# Reading an antibody interface on an acyl carrier protein

The surface we are looking at is a patch of short helices and connecting loops on an acyl carrier protein from Hyphomicrobiales, covered by an antibody Fv. Every structure and binding effect here comes from calculation, with nothing measured in the lab.

The target: MQLYDVVAGVLKIDPSDLCEQSNALNTPNWDSLRHIELMLAVETTFGANFSMAEMVSMQDLGDMRKLLEVKGVKFDDSEPIRLSA

The starting binder: VH: EVQLVESGGVVVQPGGSLRLSCAASGFTFSRNLMSWVRQAPGKGLEWVSLISWNEGFAYYADSVKGRFTISRDNSKNSLYLQMSSLRAEDTALYYCASINLEIPEEEIDVMGVWGKGTTVTVSS VL: DIQMTQSPSSLSASVGDRVTITCQASQVIRYFLNWYQQKPGKAPKLLIYDASNLLTGVPSRFSGSGSGTDFTFTISSLQPEDIATYYCQQDYSAPLTFGPGTKVDIK

The predicted pose of the binder on its target:
């Protein structure tokens, strides 16, 4: 289960184009509707629960990954973390 | 020093307009969810509005929807509340607050930062 | 909208007493419930987030518990500086809502 694949699936983009700094300002198709859709997809995929405040506070995928780790999610060792595109 | 300072509260007539400002310092304003909360004299807390870091989301209490507009300018570390069609029941102390509490542990120290408030009085 | 209620509306207790305040949401909010303290003439201060997590620097006599719709806030041994009004608040969904507050006084 890889974070970039889930997000890219919702945004309809290539997961190789995502990095930890990817956000709504620098990533194609990432508008307010898709942001809510990807947060819900992430909840379902990783078994996490987000408040509305948490959903709207996420700036980039790095923040999202940190929040998921705080909620007890363990990421697959096979996912390469990219710090920039 | 972490600080939020509200300004712009005055006495205004019903039907009038007013803009509140909130200046932030001592923390990374652009990484925080920002909110307005008000308290009428002798009453409890009432959430007014909330805005995301990039203004992609803005939410309002039903009592102010359509009359108030929240905005922010991250380059000026400032939060705003544009109020219109003011009513007597909008009379309150208006607080600026940061409410983002679950996003990275380094930012937990700025969670729950509140200003001292600015008073809006709507009086005929 | 999710309405929040609190009980009691006010209480008086002696220094050293255990104080319990309850908060109820009109809909399930899981654990997304915060507790605030407001001392007279001051801005509110967050004490507890996500029902049970004590903010750094908040005395350990404060605690919270609950999930779903029913939540409890406890001061294990009331101190004079705990005179305040305490509010619960949900951030599960917009609009965010506060409970009506519980005023705590010393006898």
């Amino acid at each position: 289960m890889q974070l970039y694949d889930v997000v890219a699936g919702v945004l309809k983009i290539d997961p190789s184009d995502l990095c930890e700094q990817s956000n709504a300002l620098n990533t194609p198709n990432w508008d307010s509707l898709r942001h809510i859709e990807l947060m819900l997809a992430v909840e379902t995929t990783f078994g996490a629960n987000f408040s509305m405040a948490e959903m709207v506070s996420m700036q980039d995928l790095g923040d999202m990954r940190k929040l998921l780790e705080v909620k007890g999610v363990k990421f697959d060792d096979s996912e390469p973390i990219r710090l920039s595109a | 020093e972490v600080q939020l300072v509200e300004s712009g509260g005055v006495v205004v007539q019903p039907g009038g307009s007013l803009r509140l400002s909130c200046a932030a310092s001592g923390f990374t304003f652009s990484r925080n969810l920002m909110s307005w909360v008000r308290q009428a004299p002798g009453k409890g807390l009432e959430w007014v509005s909330l805005i995301s870091w990039n203004e992609g989301f803005a939410y309002y209490a039903d009592s102010v929807k359509g009359r108030f507009t929240i905005s922010r300018d991250n380059s000026k570390n400032s939060l705003y509340l544009q109020m219109s069609s003011l009513r007597a029941e909008d009379t309150a102390l208006y607080y600026c607050a940061s409410i983002n509490l679950e996003i990275p542990e380094e930012e937990i120290d700025v969670m729950g930062v509140w200003g001292k408030g600015t008073t809006v009085t709507v009086s005929s | 909208d999710i309405q929040m209620t609190q009980s009691p509306s006010s209480l008086s207790a002696s220094v050293g007493d255990r104080v319990t305040i309850t908060c109820q949401a009109s809909q399930v909010i899981r654990y997304f419930l915060n507790w605030y303290q407001q001392k007279p003439g001051k801005a509110p201060k967050l004490l507890i987030y996500d029902a049970s997590n004590l903010l750094t620097g908040v005395p350990s006599r404060f605690s919270g518990s609950g999930s779903g719709t029913d939540f409890t806030f406890t001061i294990s041994s009331l101190q004079p500086e705990d005179i305040a009004t305490y509010y619960c608040q949900q951030d599960y969904s917009a609009p965010l809502t506060f409970g009506p507050g519980t005023k705590v006084d010393i006898k």

Numbering runs sequentially along each chain. Binder residues carry VH or VL, and bare numbers belong to the target.

At the outset, VH W53 lies against L25 and Q59, while VH F57 covers S32, H35, I36 and V56. CDR-H3 reaches the helix bearing D63 and L67, and VL holds the stretch from N49 to A53. Each mutant is compared with the parent, our best design up to that point.

## VH I103->F / VL R30->S / VL F32->Q

Basically, this mutant pushes predicted binding far downward. In the parent, VH I103 rests on M58, D63 and L67, VL R30 hydrogen-bonds to N49, and VL F32 covers N49, F50 and S51. Trading that ring for a polar amide may be costly, but the mutant has no reliable placement to inspect.

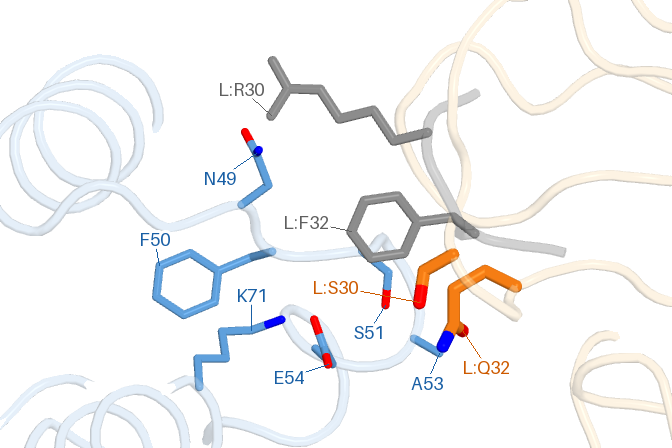
VL F32->Q / VL R30->S near N49, F50 and S51, with old side chains gray, new ones orange and target residues blue. Each close-up shows one of several predicted models, with close polar atoms joined by dashes; only those that persist from model to model count as bonds in the text.

## VL R30->L / VL Y31->F / VL F32->L / VL Y92->F

If tested, this mutant should come out far behind the parent. Leucine and phenylalanine lack the polar side-chain groups with which VL R30 and VL Y31 can hydrogen-bond to N49 and K71. The VL F32 ring goes too. These are only suspects, since the docking is uncertain.

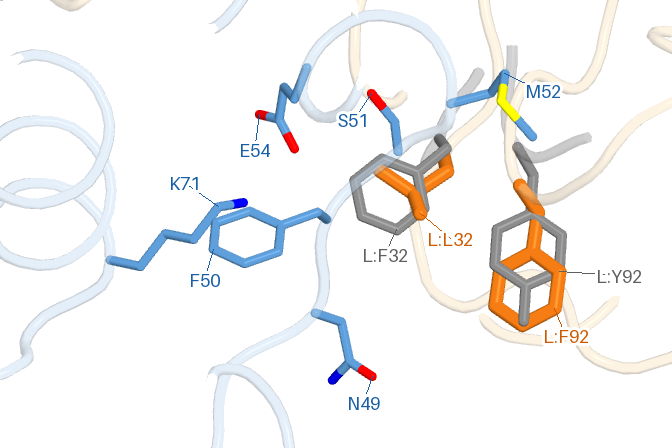
VL F32->L / VL Y92->F beside the stretch from N49 to M52.

## VH R31->V / VH G56->H / VH I103->L

The predicted outcome for this trio is a large loss. Valine cannot reproduce the salt bridge from VH R31 to D63, and histidine adds bulk where the VH G56 backbone bonds to S32. Without a trustworthy complex, we cannot apportion blame.

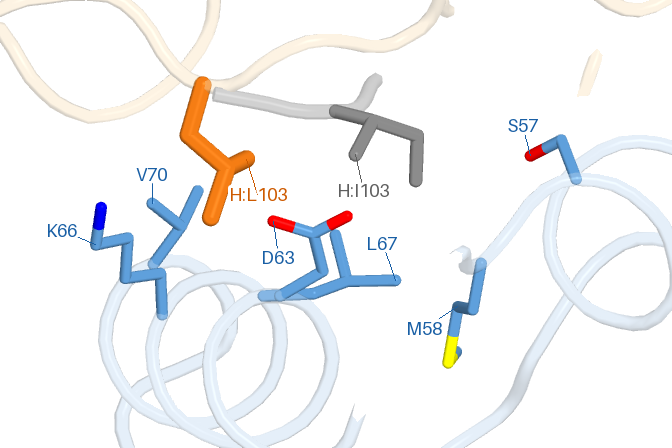
VH I103->L among M58, D63 and L67.

## VL F32->S / VL D91->N / VL Y92->S / VL L96->M

With these four mutations, binding is expected to decrease relative to the parent. VL D91 and VL Y92 hold M52 through backbone hydrogen bonds, which new side chains could in principle keep, and VL L96 leans on that same methionine. Shrinking the two aromatics may remove support, though the new arrangement is unresolved.

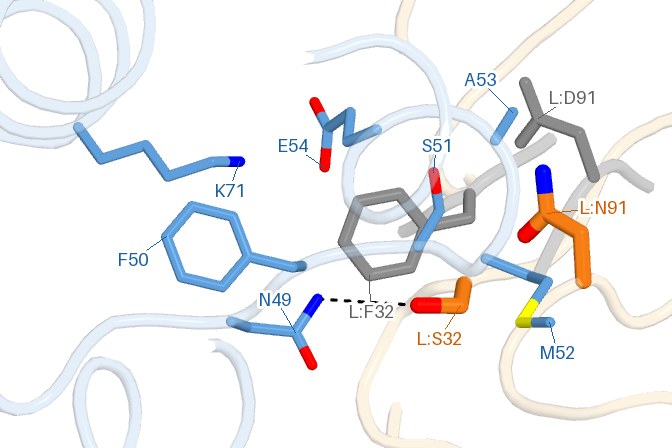
VL F32->S / VL D91->N along the stretch from N49 to E54.

## VH R31->L / VH L33->F / VH I103->V

Modeling suggests that this combination greatly loosens binding. The D63 salt bridge again loses its partner, a larger ring must fit where VH L33 meets A53 and V56, and valine has less reach toward L67. No dependable structure emerges to separate these possibilities.

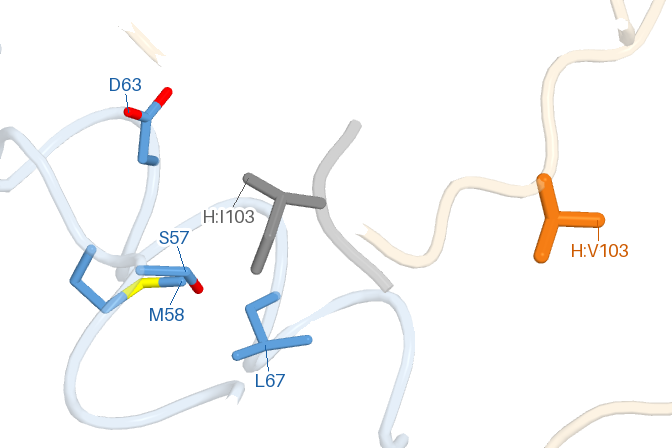
VH I103->V, overlaid on the parent's pose, near M58, D63 and L67.

## VH S52->T / VH N54->L / VH E102->Q / VL Y31->P

Our predicted verdict here is a badly impaired binder. VH S52 only grazes V56, as VH N54 does A24 and L25. Neutralizing VH E102 should ease repulsion from E54, but proline gives up the VL Y31 bond to K71 and constrains the loop. The mutant cannot be placed with confidence, so any benefit stays hidden.

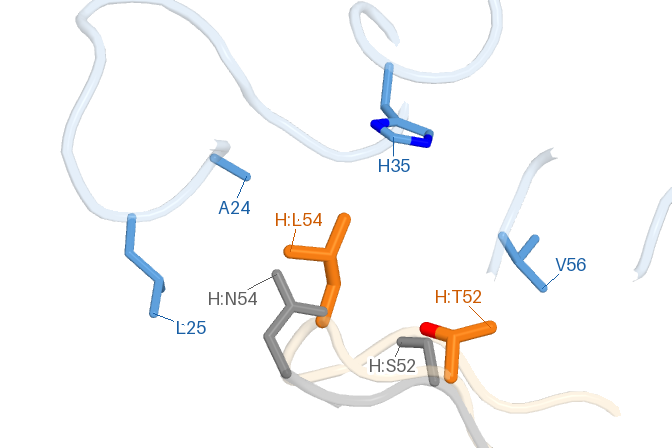
VH N54->L / VH S52->T, overlaid on the parent's pose, near A24, L25 and V56.

## VH G56->M / VH I103->Y / VL L96->F

Basically, these mutations push predicted binding sharply upward. VH M56 exchanges glycine's backbone bond to S32 for packing against D31, S32 and H35. VH Y103 leaves M58 and D63 for K66 while keeping L67, and VL F96 spans both M52 and A53.

Nearby, VH N54 settles against L25 and VH R31 adds a hydrogen bond to Q59, although VH S30 loses its own and VH L33 leaves A53. Larger side chains plausibly cover the surface better, but the three share the credit. This becomes the parent.

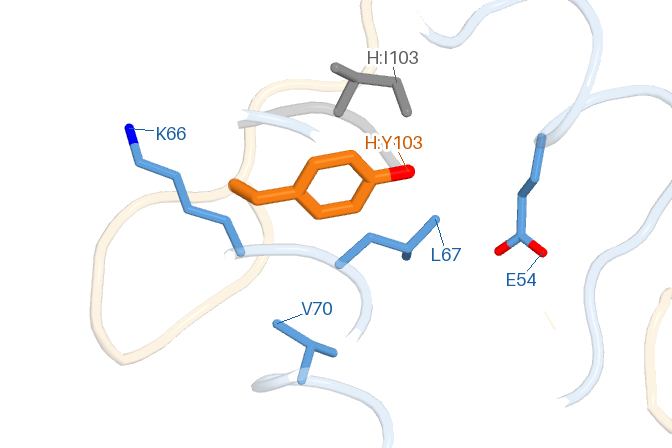
VH I103->Y beside K66, L67 and V70, with the old binder overlaid on the new pose.

## VH S52->G / VH Y103->L / VL D50->R / VL F96->L

Put to the test, this mutant should trail the new parent by a wide margin. Arginine looks sensible where VL D50 faces the like charge of E54. Yet we also remove the rings covering K66 and L67, and M52 and A53. That may outweigh any charge benefit, though the binding geometry is too uncertain to tell.

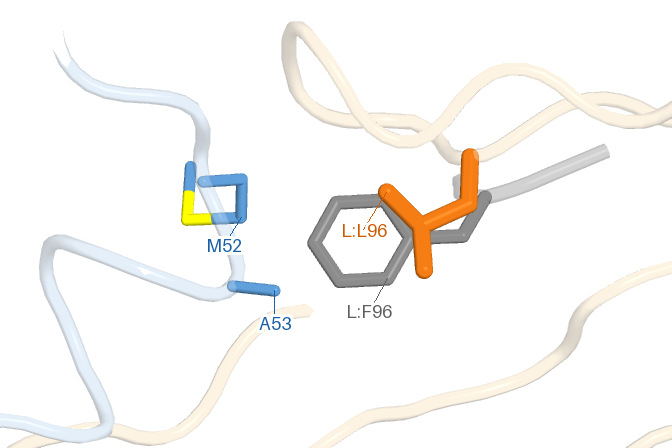
VL F96->L next to M52 and A53.

## VH Y59->L / VH Y103->F / VL F96->S

Against the parent, the computed outcome is a loss. VH L59 merely brushes M52 and V56, where tyrosine packed, and VL S96 hardly reaches M52. VH F103 keeps L67 but trades K66 for V70, and the D63 salt bridge disappears. Despite a few new contacts elsewhere, thinner coverage of M52 is a plausible cause.

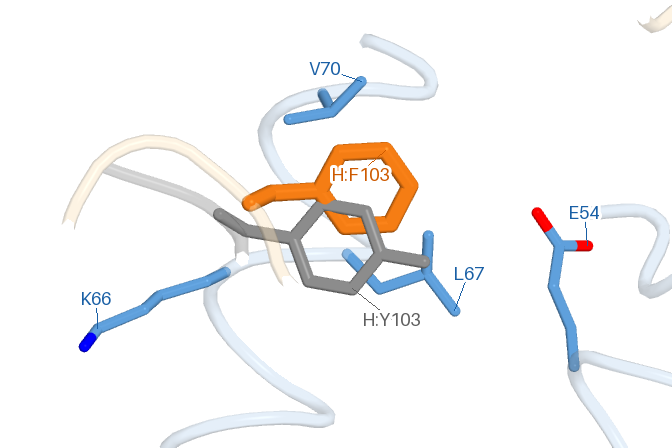
VH Y103->F against K66, L67 and V70.

## VH R31->K / VH I99->L / VH E106->G

Once these mutations are in, binding is expected to increase. VH K31 keeps the packing and backbone bond at Q59, but loses arginine's second hydrogen bond and the salt bridge to D63. So that bridge appears dispensable.

VH L99 makes no lasting target contact, and VH G106 just skims V70. However, VH Y103 now extends to V70, VH M56 to A24, and VH S52 to V56, while VH Y59 leaves V56. Removing the glutamate may let CDR-H3 settle closer. We carry all three mutations forward.

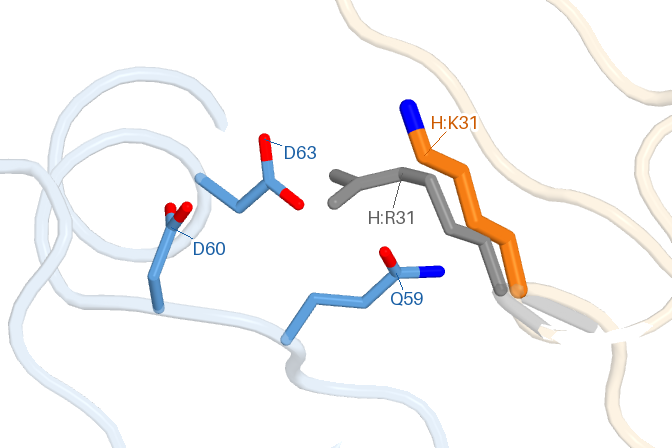
VH R31->K near Q59, D60 and D63.

## VH L50->A / VH Y103->H / VL R30->S / VL D91->E

The modeled complex suggests that this set loosens binding. VH H103 loses tyrosine's steady hold on K66, L67 and V70, and VH A50 gives up a slight touch on V56. VL S30 still bonds to N49, and VL E91 preserves the contacts with A53. The uncovered helix is the likeliest explanation.

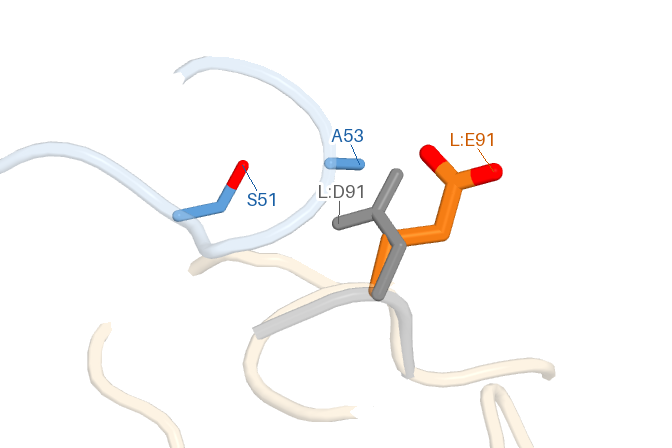
VL D91->E beside S51 and A53.

## VH K31->L / VH Y103->W / VH G106->F

For this mutant, the predicted verdict is a severely weakened binder. VH L31 retains the Q59 contacts. VH W103 keeps L67 and V70, while K66 passes to VH F106, and VH S52 slips off V56. Two bulky rings might strain the loop, but such modest contact changes do not explain so large a drop.

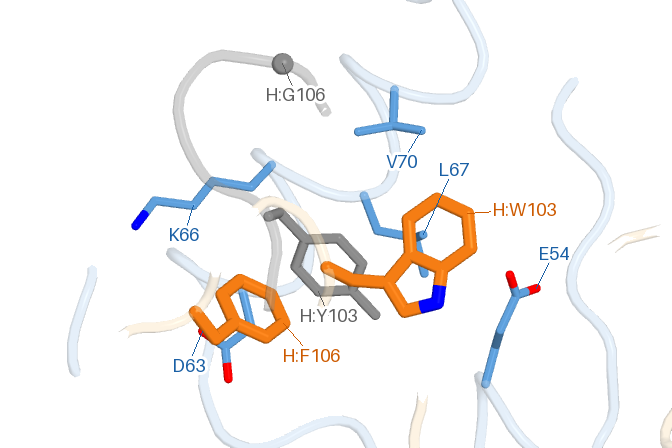
VH Y103->W / VH G106->F around K66, L67 and V70.

## VH S52->R / VH Y59->W / VH N100->K / VL S93->R

Basically, this set sends predicted binding steeply downward. VH R52 bonds to the backbone of V56 and M58, VH W59 covers M52 and V56, and VH K100 brushes S57. VL R93, replacing a serine that grazed M52, gains a salt bridge to E43 and a bond to the F50 backbone.

Meanwhile, VH K31 loses Q59 and VH W53 loses L25. Perhaps the long, charged side chains make their bonds at the expense of the established fit.

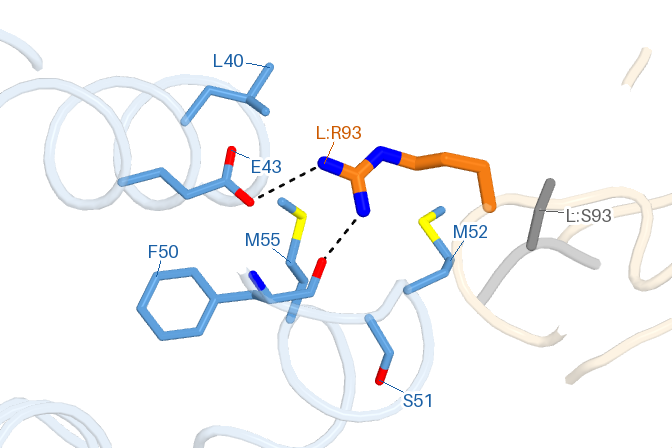
VL S93->R near E43, F50 and M52.

## VH W53->T / VH F57->T / VH L101->H / VH G106->V

If tested, this mutant should fall well short of the parent. VH W53 rests on L25, S57 and Q59 and bonds to the M58 backbone, while VH F57 covers the patch around I36. Threonines are probably too small to replace either. The two CDR-H3 positions touch the target only lightly, but with no credible docked structure we cannot clear them.

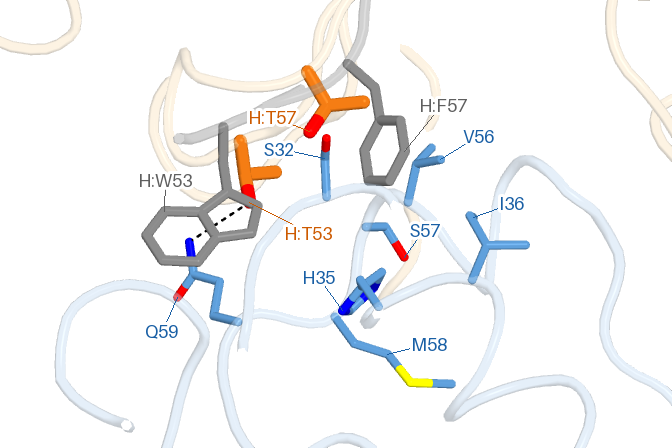
VH W53->T / VH F57->T facing H35, I36, V56 and Q59.

## VH G112->N / VL R30->N / VL Y92->D / VL A94->V

Relative to the parent, the predicted outcome is a gain. VL D92 keeps the backbone bond to M52, so that bond needs no ring. VL N30 and VL V94 have only glancing contact with N49 and M52, less than their predecessors, and VH N112 stays off the target.

Elsewhere, VL D91 adds a backbone bond to M52 and VH L101 meets E54, while VH Y59 leaves M52. Better backbone pairing may help, though the contacts only partly explain the result. We keep all four mutations.

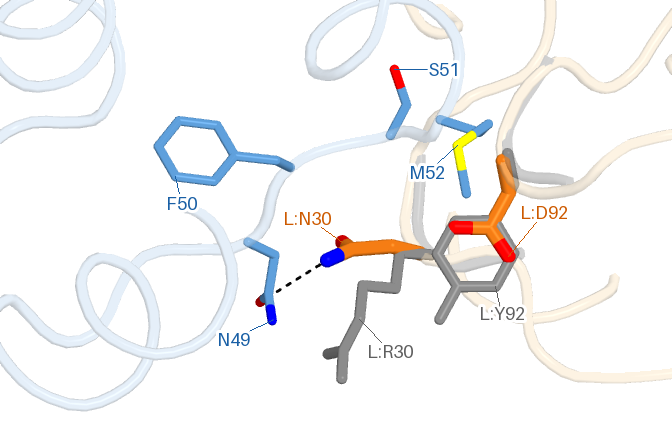
VL Y92->D / VL R30->N along the stretch from N49 to M52.

## What this target asks of a binder

That last mutant is our best overall, with a confidently modeled interface and predicted binding far above the start.

Its sequence: VH: EVQLVESGGVVVQPGGSLRLSCAASGFTFSKNLMSWVRQAPGKGLEWVSLISWNEMFAYYADSVKGRFTISRDNSKNSLYLQMSSLRAEDTALYYCASLNLEYPEGEIDVMNVWGKGTTVTVSS VL: DIQMTQSPSSLSASVGDRVTITCQASQVINYFLNWYQQKPGKAPKLLIYDASNLLTGVPSRFSGSGSGTDFTFTISSLQPEDIATYYCQQDDSVPFTFGPGTKVDIK

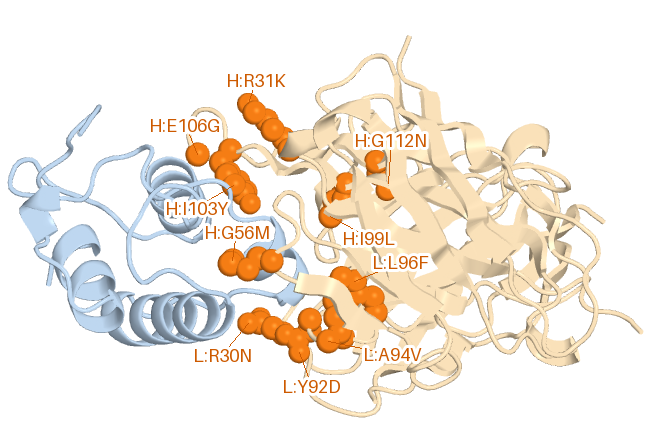
The final complex, with the target pale blue, the binder pale orange and side chains that differ from the start as orange spheres.

Because mutations always come in groups, the lessons are inferences. The predictions favor broad packing: tryptophan at VH 53 by L25 and Q59, methionine at VH 56 by D31 and H35, phenylalanine at VH 57 over I36 and V56, and tyrosine at VH 103 across K66, L67 and V70. On the light chain, they favor phenylalanines at VL 32, over N49 to S51, and at VL 96, over M52 and A53.

The favored polar contacts are backbone bonds from VL 91 and VL 92 to M52 and A53, a lysine at VH 31 whose backbone holds Q59, and tyrosine at VL 31 bonded to K71. Serine at VH 52 and glycine at VH 106 keep those positions small.

The predictions argue against shrinking those aromatic anchors, crowding CDR-H3 with extra rings, and pursuing new salt bridges at the cost of existing packing.